# Designing a minibinder against an FrmR-family regulator

Our target is a DNA-binding transcriptional regulator of the FrmR family, from Eubacteriales. The site is a largely helical surface in its C-terminal half, mixing nonpolar, polar and charged side chains.

Target sequence: MGGLYMNEVHKHNHENTKAVINRLSRAIGHLESVKKMVEDGRDCSEVLIQIAAVKSAVNNIGKIILQDHINNCVVNAVETGDKKVIEDLNKAIEQFIK

We begin with an 83-residue minibinder that lays two helices across this site.

Starting binder: SSSEIVRLLKRLYRNVRRLFFRLISNLISRYNSLRRRIRDDGDDDLEDLLDDVEEDIADAPAMGARSQAAIARLIELAARRAA

Modelled complex:
């Protein structure tokens, strides 16, 4: 009877997953444009400005993923007493912000 | 133990606060830099980037506040269960 597997975390992530995918697609397209600028010999300072913009967009995507994880997975971990989920999330964030 | 979960959640609160603080500070710095270049150098090609940064600045504080508030609520609930 388990031909389709769905859990409440997966369902909640569907709407945010689409938003994350859309933002990723925009960041990928922007980075492709930057690659073209480098190929065309555009000025180094122009390229670096665009790299910073892509970096910011990717960081924002990370924060959306984090917020969704807090709202769905961390709540469950607190309710069940699963310290490992919270420990792992702390380690991930600390790596992310280095 | 419930007190260990509270400590881990407080660490998470601080990490999330640091993450969003760095994001917002970086966004404001880039907003100011882009605006100066558009104003001083007439680099109108940067207008789309400025619009993107403005949108992110508008969104990021609320996102950070929601994440911190969610963790603060969990800290409060976990602390009550420990009592």
């Amino acid at each position: 009877m388990g031909g389709l597997y769905m859990n409440e975390v997966h369902k909640h992530n569907h709407e945010n997953t689409k938003a994350v995918i859309n933002r990723l697609s925009r960041a990928i397209g922007h980075l492709e444009s930057v690659k073209k600028m480098v190929e065309d010999g555009r000025d180094c300072s122009e390229v670096l400005i665009q790299i910073a913009a892509v970096k910011s967009a990717v960081n924002n995507i990370g924060k959306i993923i984090l917020q969704d994880h807090i709202n769905n997975c961390v709540v469950n971990a607190v309710e069940t007493g699963d310290k490992k989920v919270i420990e792992d999330l702390n380690k991930a964030i600390e790596q992310f912000i280095k | 133990s419930s007190s260990e979960i509270v400590r881990l959640l407080k660490r998470l609160y601080r990490n999330v606060r640091r993450l969003f603080f760095r994001l917002i500070s970086n966004l404001i710095s880039r907003y100011n830099s882009l605006r100066r270049r558009i104003r001083d150098d007439g680099d109108d090609d940067l207008e789309d980037l400025l619009d993107d940064v403005e949108e992110d600045i508008a969104d990021a504080p609320a996102m950070g506040a929601r994440s911190q508030a969610a963790i603060a609520r969990l800290i409060e609930l976990a602390a009550r269960r420990a009592a």

Every structure and outcome here is a computed prediction, plausible but unverified by experiment. Each round mutates the best binder so far, which we call the parent sequence.

## Round 1: Leu9His and Leu27Met

In the binder's first helix, Leu9 rests against the target's Val78 and Ile86, while Leu27 grazes the target's Ser56. These mutations make the predicted binding far worse. No reliable complex emerges. Polar histidine may suit its greasy neighbours poorly, but we cannot separate its effect from the methionine's.

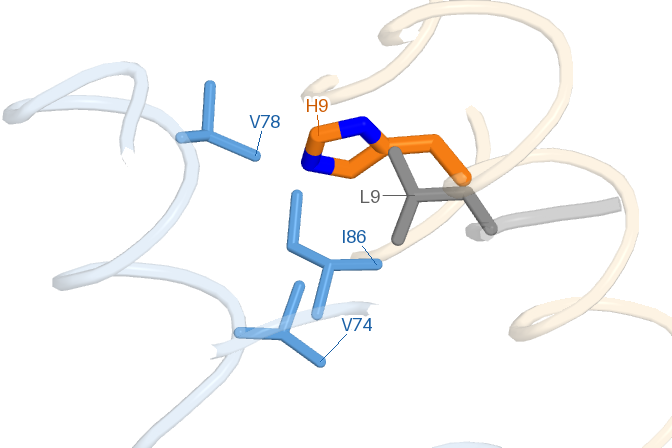
Leu9His beside target Val74, Val78 and Ile86, with the old side chain gray, the new one orange and target residues blue. Only one of the repeated predictions is pictured each time, with dashes for its possible hydrogen bonds; the description keeps to bonds found in a majority of the models.

## Round 2: Leu9Val and Leu74Glu

We change binder Leu9 again, along with Leu74, which reaches from the second helix to the target's Val75 and Val78. Predicted affinity falls far below the parent sequence's. Again there is no dependable pose. The glutamate is my main suspect, since burying a charge against valines is costly.

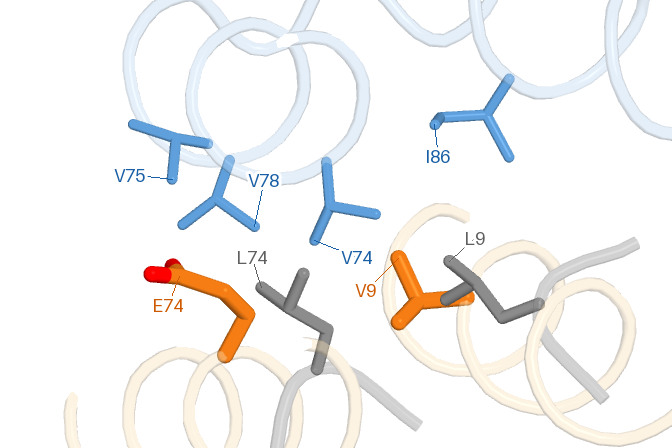
Leu74Glu and Leu9Val with target Val74, Val75, Val78 and Ile86.

## Round 3: Leu9Gly and Leu19Ala

Now binder Leu9 loses its side chain, and Leu19, which touches the target's Lys63, Ile93, Phe96 and Ile97, is trimmed. In the prediction, this pair roughly matches the parent sequence, which we keep.

Both small residues only brush the target. However, binder Leu74 trades target Val75 for Ile86, and binder Leu77 picks up target Val78, which may compensate. Apparently neither original leucine is indispensable.

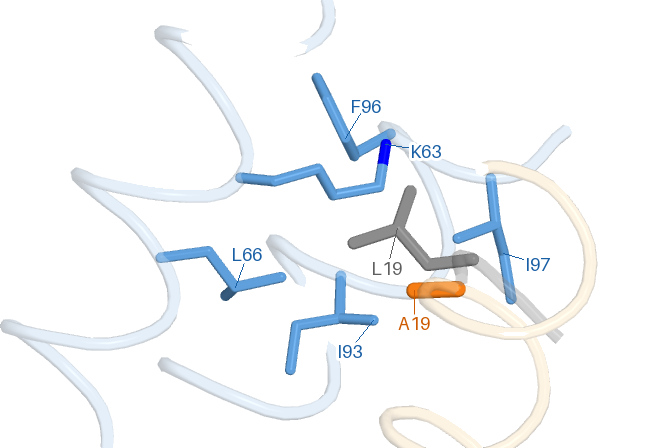
Leu19Ala with target Lys63, Leu66, Ile93, Phe96 and Ile97.

## Round 4: Met63His and Leu74Ile

Both sit in the binder's second helix, Met63 against the target's Lys63 and Ile64, and Leu74 against its Val75 and Val78. We'd expect this variant to bind more weakly than the parent sequence.

The histidine merely skims target Gln67, the isoleucine shifts from target Val75 to Val74, and binder Arg81 loses its hydrogen bond to the target backbone. Either mutation could be loosening this helix.

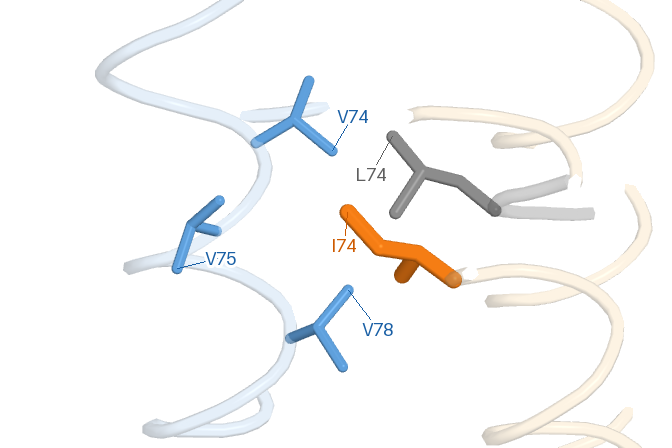
Leu74Ile with target Val74, Val75 and Val78.

## Round 5: Leu12Glu and Leu19Glu

Binder Leu12 lies against the target's Leu89 and Asn90, and binder Leu19 against its Lys63, Ile93, Phe96 and Ile97. The glutamates make modelled binding much worse. No convincing pose remains. Since alanine was tolerated at 19, the likelier trouble is placing charge on a largely nonpolar surface.

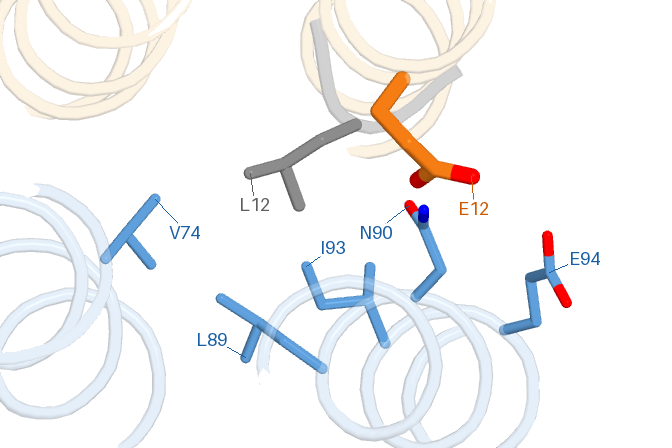
Leu12Glu, laid onto the parent sequence's pose, with target Val74, Leu89, Asn90, Ile93 and Glu94.

## Round 6: Ile5Leu and Leu9Phe

Near the binder's N-terminus, Ile5 meets the target's Gly81 and Lys83, and Leu9 its Val78 and Ile86. Computed affinity comes out below the parent sequence's.

Phenylalanine keeps both partners, but Leu5 hardly reaches target Lys83, and binder Leu74 loses target Val75. Perhaps the ring crowds this end of the interface, or perhaps position 5 needs isoleucine's shape.

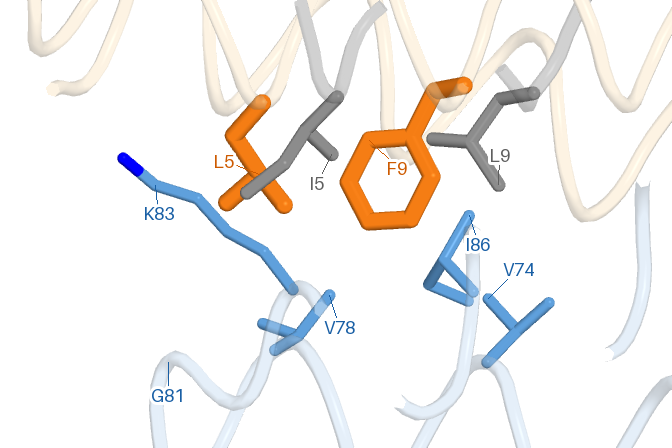
Leu9Phe and Ile5Leu with target Val74, Val78, Gly81, Lys83 and Ile86.

## Round 7: Leu34Phe and Ala78Tyr

Binder Leu34 lightly touches the target's Ile49, and binder Ala78 its Val78. This pair is predicted to underperform the parent sequence badly. We get no trustworthy pose to explain it, though a light contact need not mean there is room for a ring.

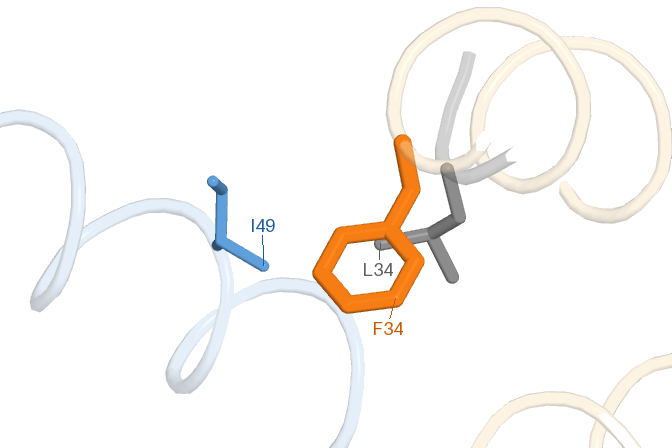
Leu34Phe, laid onto the parent sequence's pose, beside target Ile49.

## Round 8: Arg11Lys, Leu12Tyr and Ser67Leu

Binder Arg11 forms a salt bridge with target Glu94, Leu12 contacts target Leu89 and Asn90, and Ser67 grazes target Gln67 and Ile70. We'd expect weaker binding than the parent sequence's.

Lysine preserves the bridge, tyrosine reaches target Ile70, Leu89 and Ile93, and leucine settles against target Gln67 and Ile70. Yet binder Asn15 and Met63 each lose a packing contact, so the added bulk may displace its neighbours.

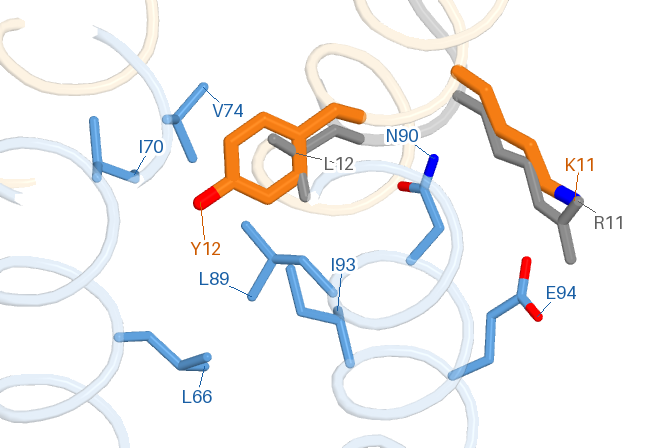
Leu12Tyr and Arg11Lys with target Leu66, Ile70, Val74, Leu89, Asn90, Ile93 and Glu94.

## Round 9: Arg22Lys and Leu27Asn

In the first helix, binder Arg22 hydrogen-bonds to the backbone of target Ile97, and Leu27 just reaches target Ser56. These mutations improve predicted binding, and both enter the parent sequence.

Lysine keeps the backbone bond, while asparagine adds a hydrogen bond to target Ser56. Pairing an amide with that hydroxyl plausibly helps, although neither mutation is tested alone.

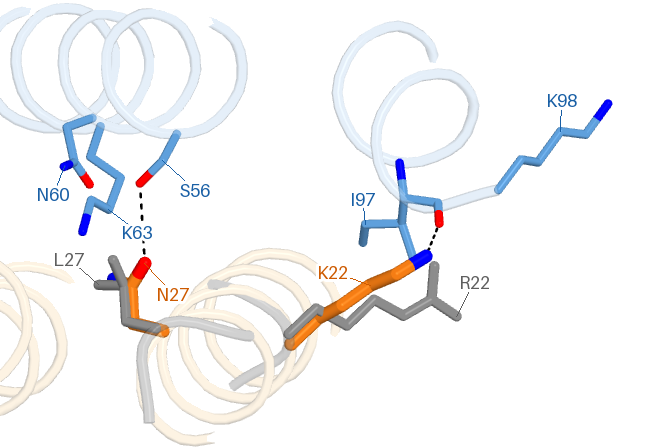
Arg22Lys and Leu27Asn with target Ser56, Asn60, Lys63, Ile97 and Lys98.

## Round 10: Leu23Phe

Binder Leu23 currently leans on the target's Asn59 and Lys63. With phenylalanine, predicted affinity stands above the parent sequence's, so we carry it forward.

The ring keeps both contacts and adds target Asn60, while binder Arg81 gains a bond to the backbone of target Glu79. A flat ring probably covers the amides and the lysine's carbon chain more fully, and here a single mutation earns the credit.

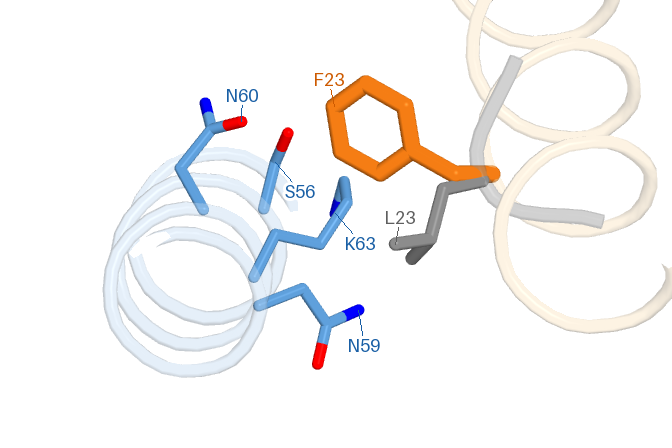
Leu23Phe with target Ser56, Asn59, Asn60 and Lys63.

## Round 11: Ala70Lys

On the second helix, binder Ala70 sits at the fringe of the target's Ile70 and Asn71. Lysine is predicted to perform about as well, and the parent sequence stays. It lies against target Ile70, but binder Arg81 loses its bond to target Glu79, so gain and loss may cancel.

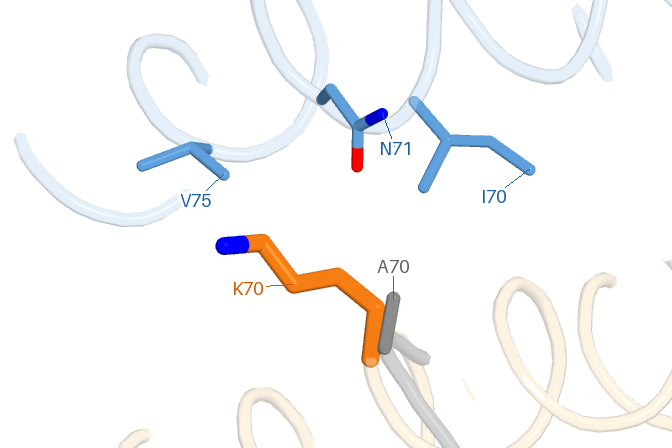
Ala70Lys with target Ile70, Asn71 and Val75.

## Round 12: Arg30Tyr and Arg81Ala

Binder Arg30 rests on target Ala52, while binder Arg81 hydrogen-bonds to the backbone of target Val78 and Glu79. We'd expect far weaker binding than the parent sequence's.

Tyrosine spreads over target Ala52, Ala53 and Ser56, but alanine makes no lasting contact, and binder Phe20, Phe23 and Met63 each lose a partner. Removing an anchor and disturbing the central packing could both contribute.

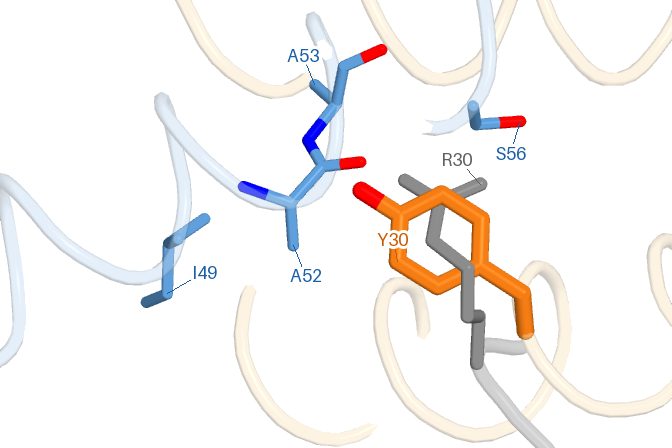
Arg30Tyr with target Ile49, Ala52, Ala53 and Ser56.

## Round 13: Glu4Ala and Leu9Tyr

Binder Glu4 started out salt-bridged to target Lys83, though close to the like-charged Glu87, and binder Leu9 covers target Val78 and Ile86. The mutations make computed binding worse.

Alanine loses contact, tyrosine keeps only target Ile86, and the pose shifts, taking binder Ile5 off its partners. As with phenylalanine, a ring at 9 may be too bulky, but the missing glutamate could also matter.

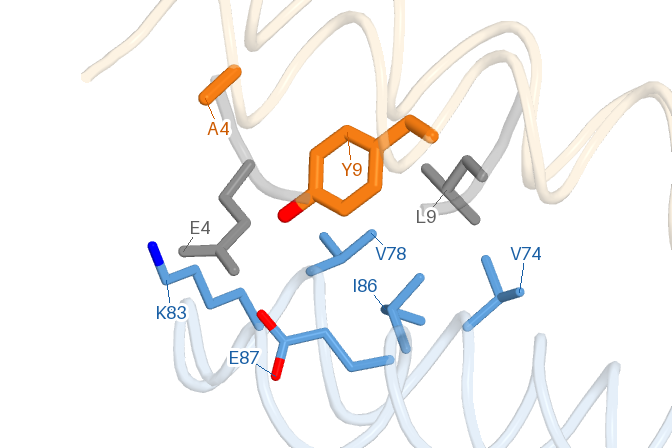
Leu9Tyr and Glu4Ala with target Val74, Val78, Lys83, Ile86 and Glu87.

## Round 14: Arg30Phe

We return to binder Arg30, against target Ala52, and change it alone. Predicted affinity drops below the parent sequence's.

The ring adds target Ala53, but binder Phe23 loses target Asn59, just as it did with tyrosine at 30. An aromatic here seems to disturb the packing two turns away.

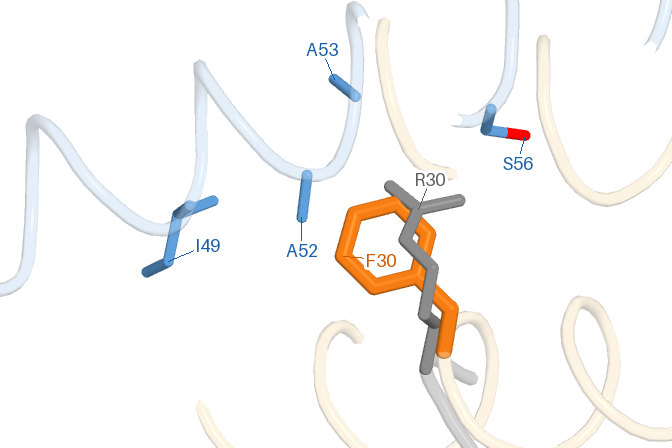
Arg30Phe with target Ile49, Ala52, Ala53 and Ser56.

## Round 15: Arg11Gln and Phe23Leu

Binder Arg11 pairs with target Glu94, and binder Phe23 covers target Asn59, Asn60 and Lys63. In the model, this variant underperforms the parent sequence.

Glutamine reduces the salt bridge to a hydrogen bond, and leucine gives up target Asn60. Round 10 suggests that losing the ring is costly, leaving the glutamine's share uncertain.

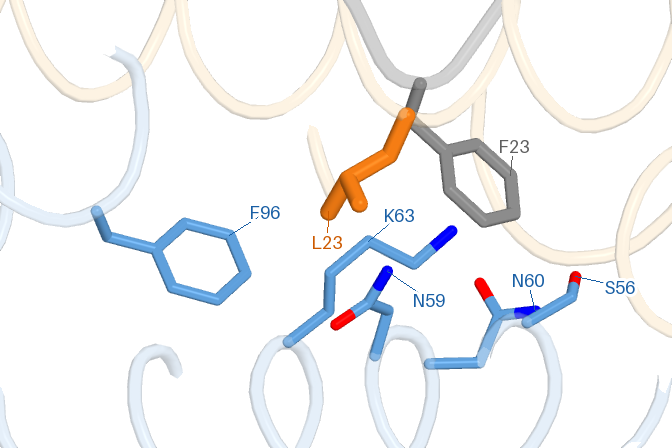
Phe23Leu with target Ser56, Asn59, Asn60, Lys63 and Phe96.

## Round 16: Asn15Leu, Phe21Gln and Ser67Gln

Binder Asn15 hydrogen-bonds to target Asn90 and Glu94 and touches Ile93. Binder Phe21 has no steady partner, and Ser67 skims target Gln67. We'd expect stronger binding than the parent sequence's, and we keep all three mutations.

Leucine nestles against target Asn90, Ile93 and Glu94, perhaps burying the isoleucine better. Binder Gln67 bonds to the backbone of target Lys63 and touches target Gln67 and Ile70, while binder Gln21 stays clear. The credit cannot be divided.

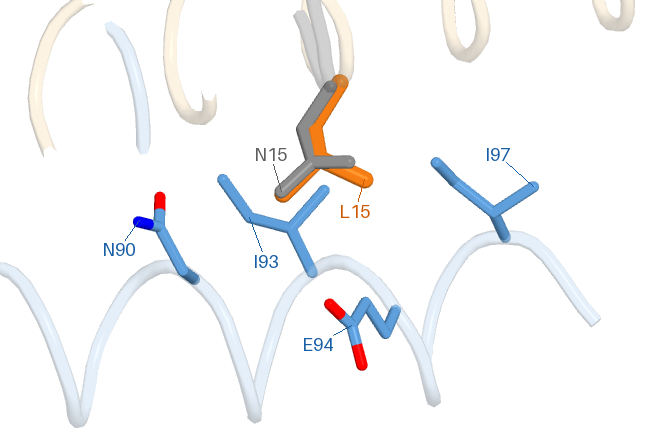
Asn15Leu with target Asn90, Ile93, Glu94 and Ile97.

## Round 17: Ser3Arg and Gln67Leu

Binder Ser3 makes no regular contact, while binder Gln67 has that backbone bond and its packing on target Gln67 and Ile70. The mutations leave predicted binding about the same, so we keep neither.

Arginine finds no partner, and leucine retains only target Gln67, which binder Met63 now also touches. The hydrogen bond therefore looks dispensable.

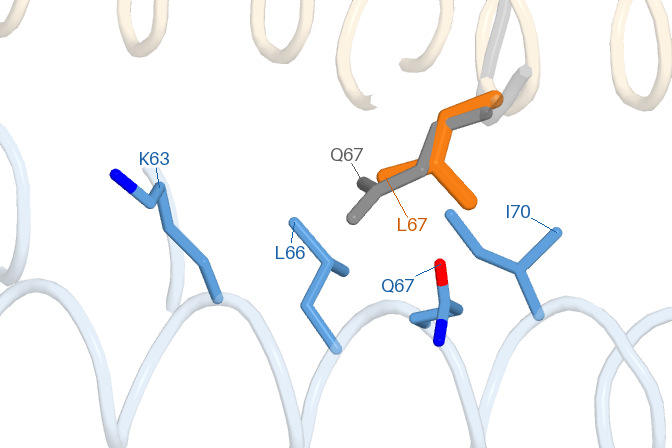
Gln67Leu with target Lys63, Leu66, Gln67 and Ile70.

## What this target wants

The best design comes from round 16 and carries Asn15Leu, Phe21Gln, Arg22Lys, Leu23Phe, Leu27Asn and Ser67Gln. It has a confidently modelled interface and is predicted to bind far better than our starting binder.

Final binder: SSSEIVRLLKRLYRLVRRLFQKFISNNISRYNSLRRRIRDDGDDDLEDLLDDVEEDIADAPAMGARQQAAIARLIELAARRAA

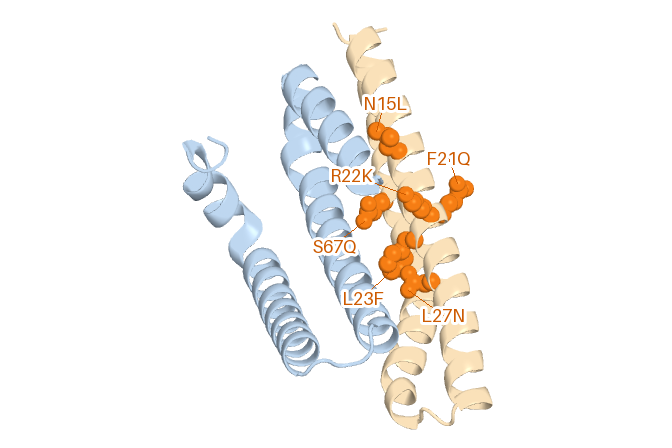
The final complex, with the target pale blue, the binder pale orange and side chains that differ from the start as orange spheres.

The predictions favor aliphatic side chains at binder positions 5, 8, 9, 12, 15, 19 and 74, covering the target's nonpolar surface from Val75 to Ile97, although 9 and 19 can shrink together. Phenylalanine at binder position 23, over target Asn59, Asn60 and Lys63, is the best-isolated gain.

Around this core, they favor polar partners on the binder: a positive charge at 11 for target Glu94, asparagine at 27 for target Ser56, and lysine at 22 and arginine at 81 for the target's backbone. Binder positions 67 and 70 appear more forgiving.

They argue against acidic residues at binder positions 12, 19 and 74, and against rings at 9, 12, 30, 34 and 78, though only position 30 among these is tested alone. Extra contact appears worthwhile when it leaves the neighbouring packing intact.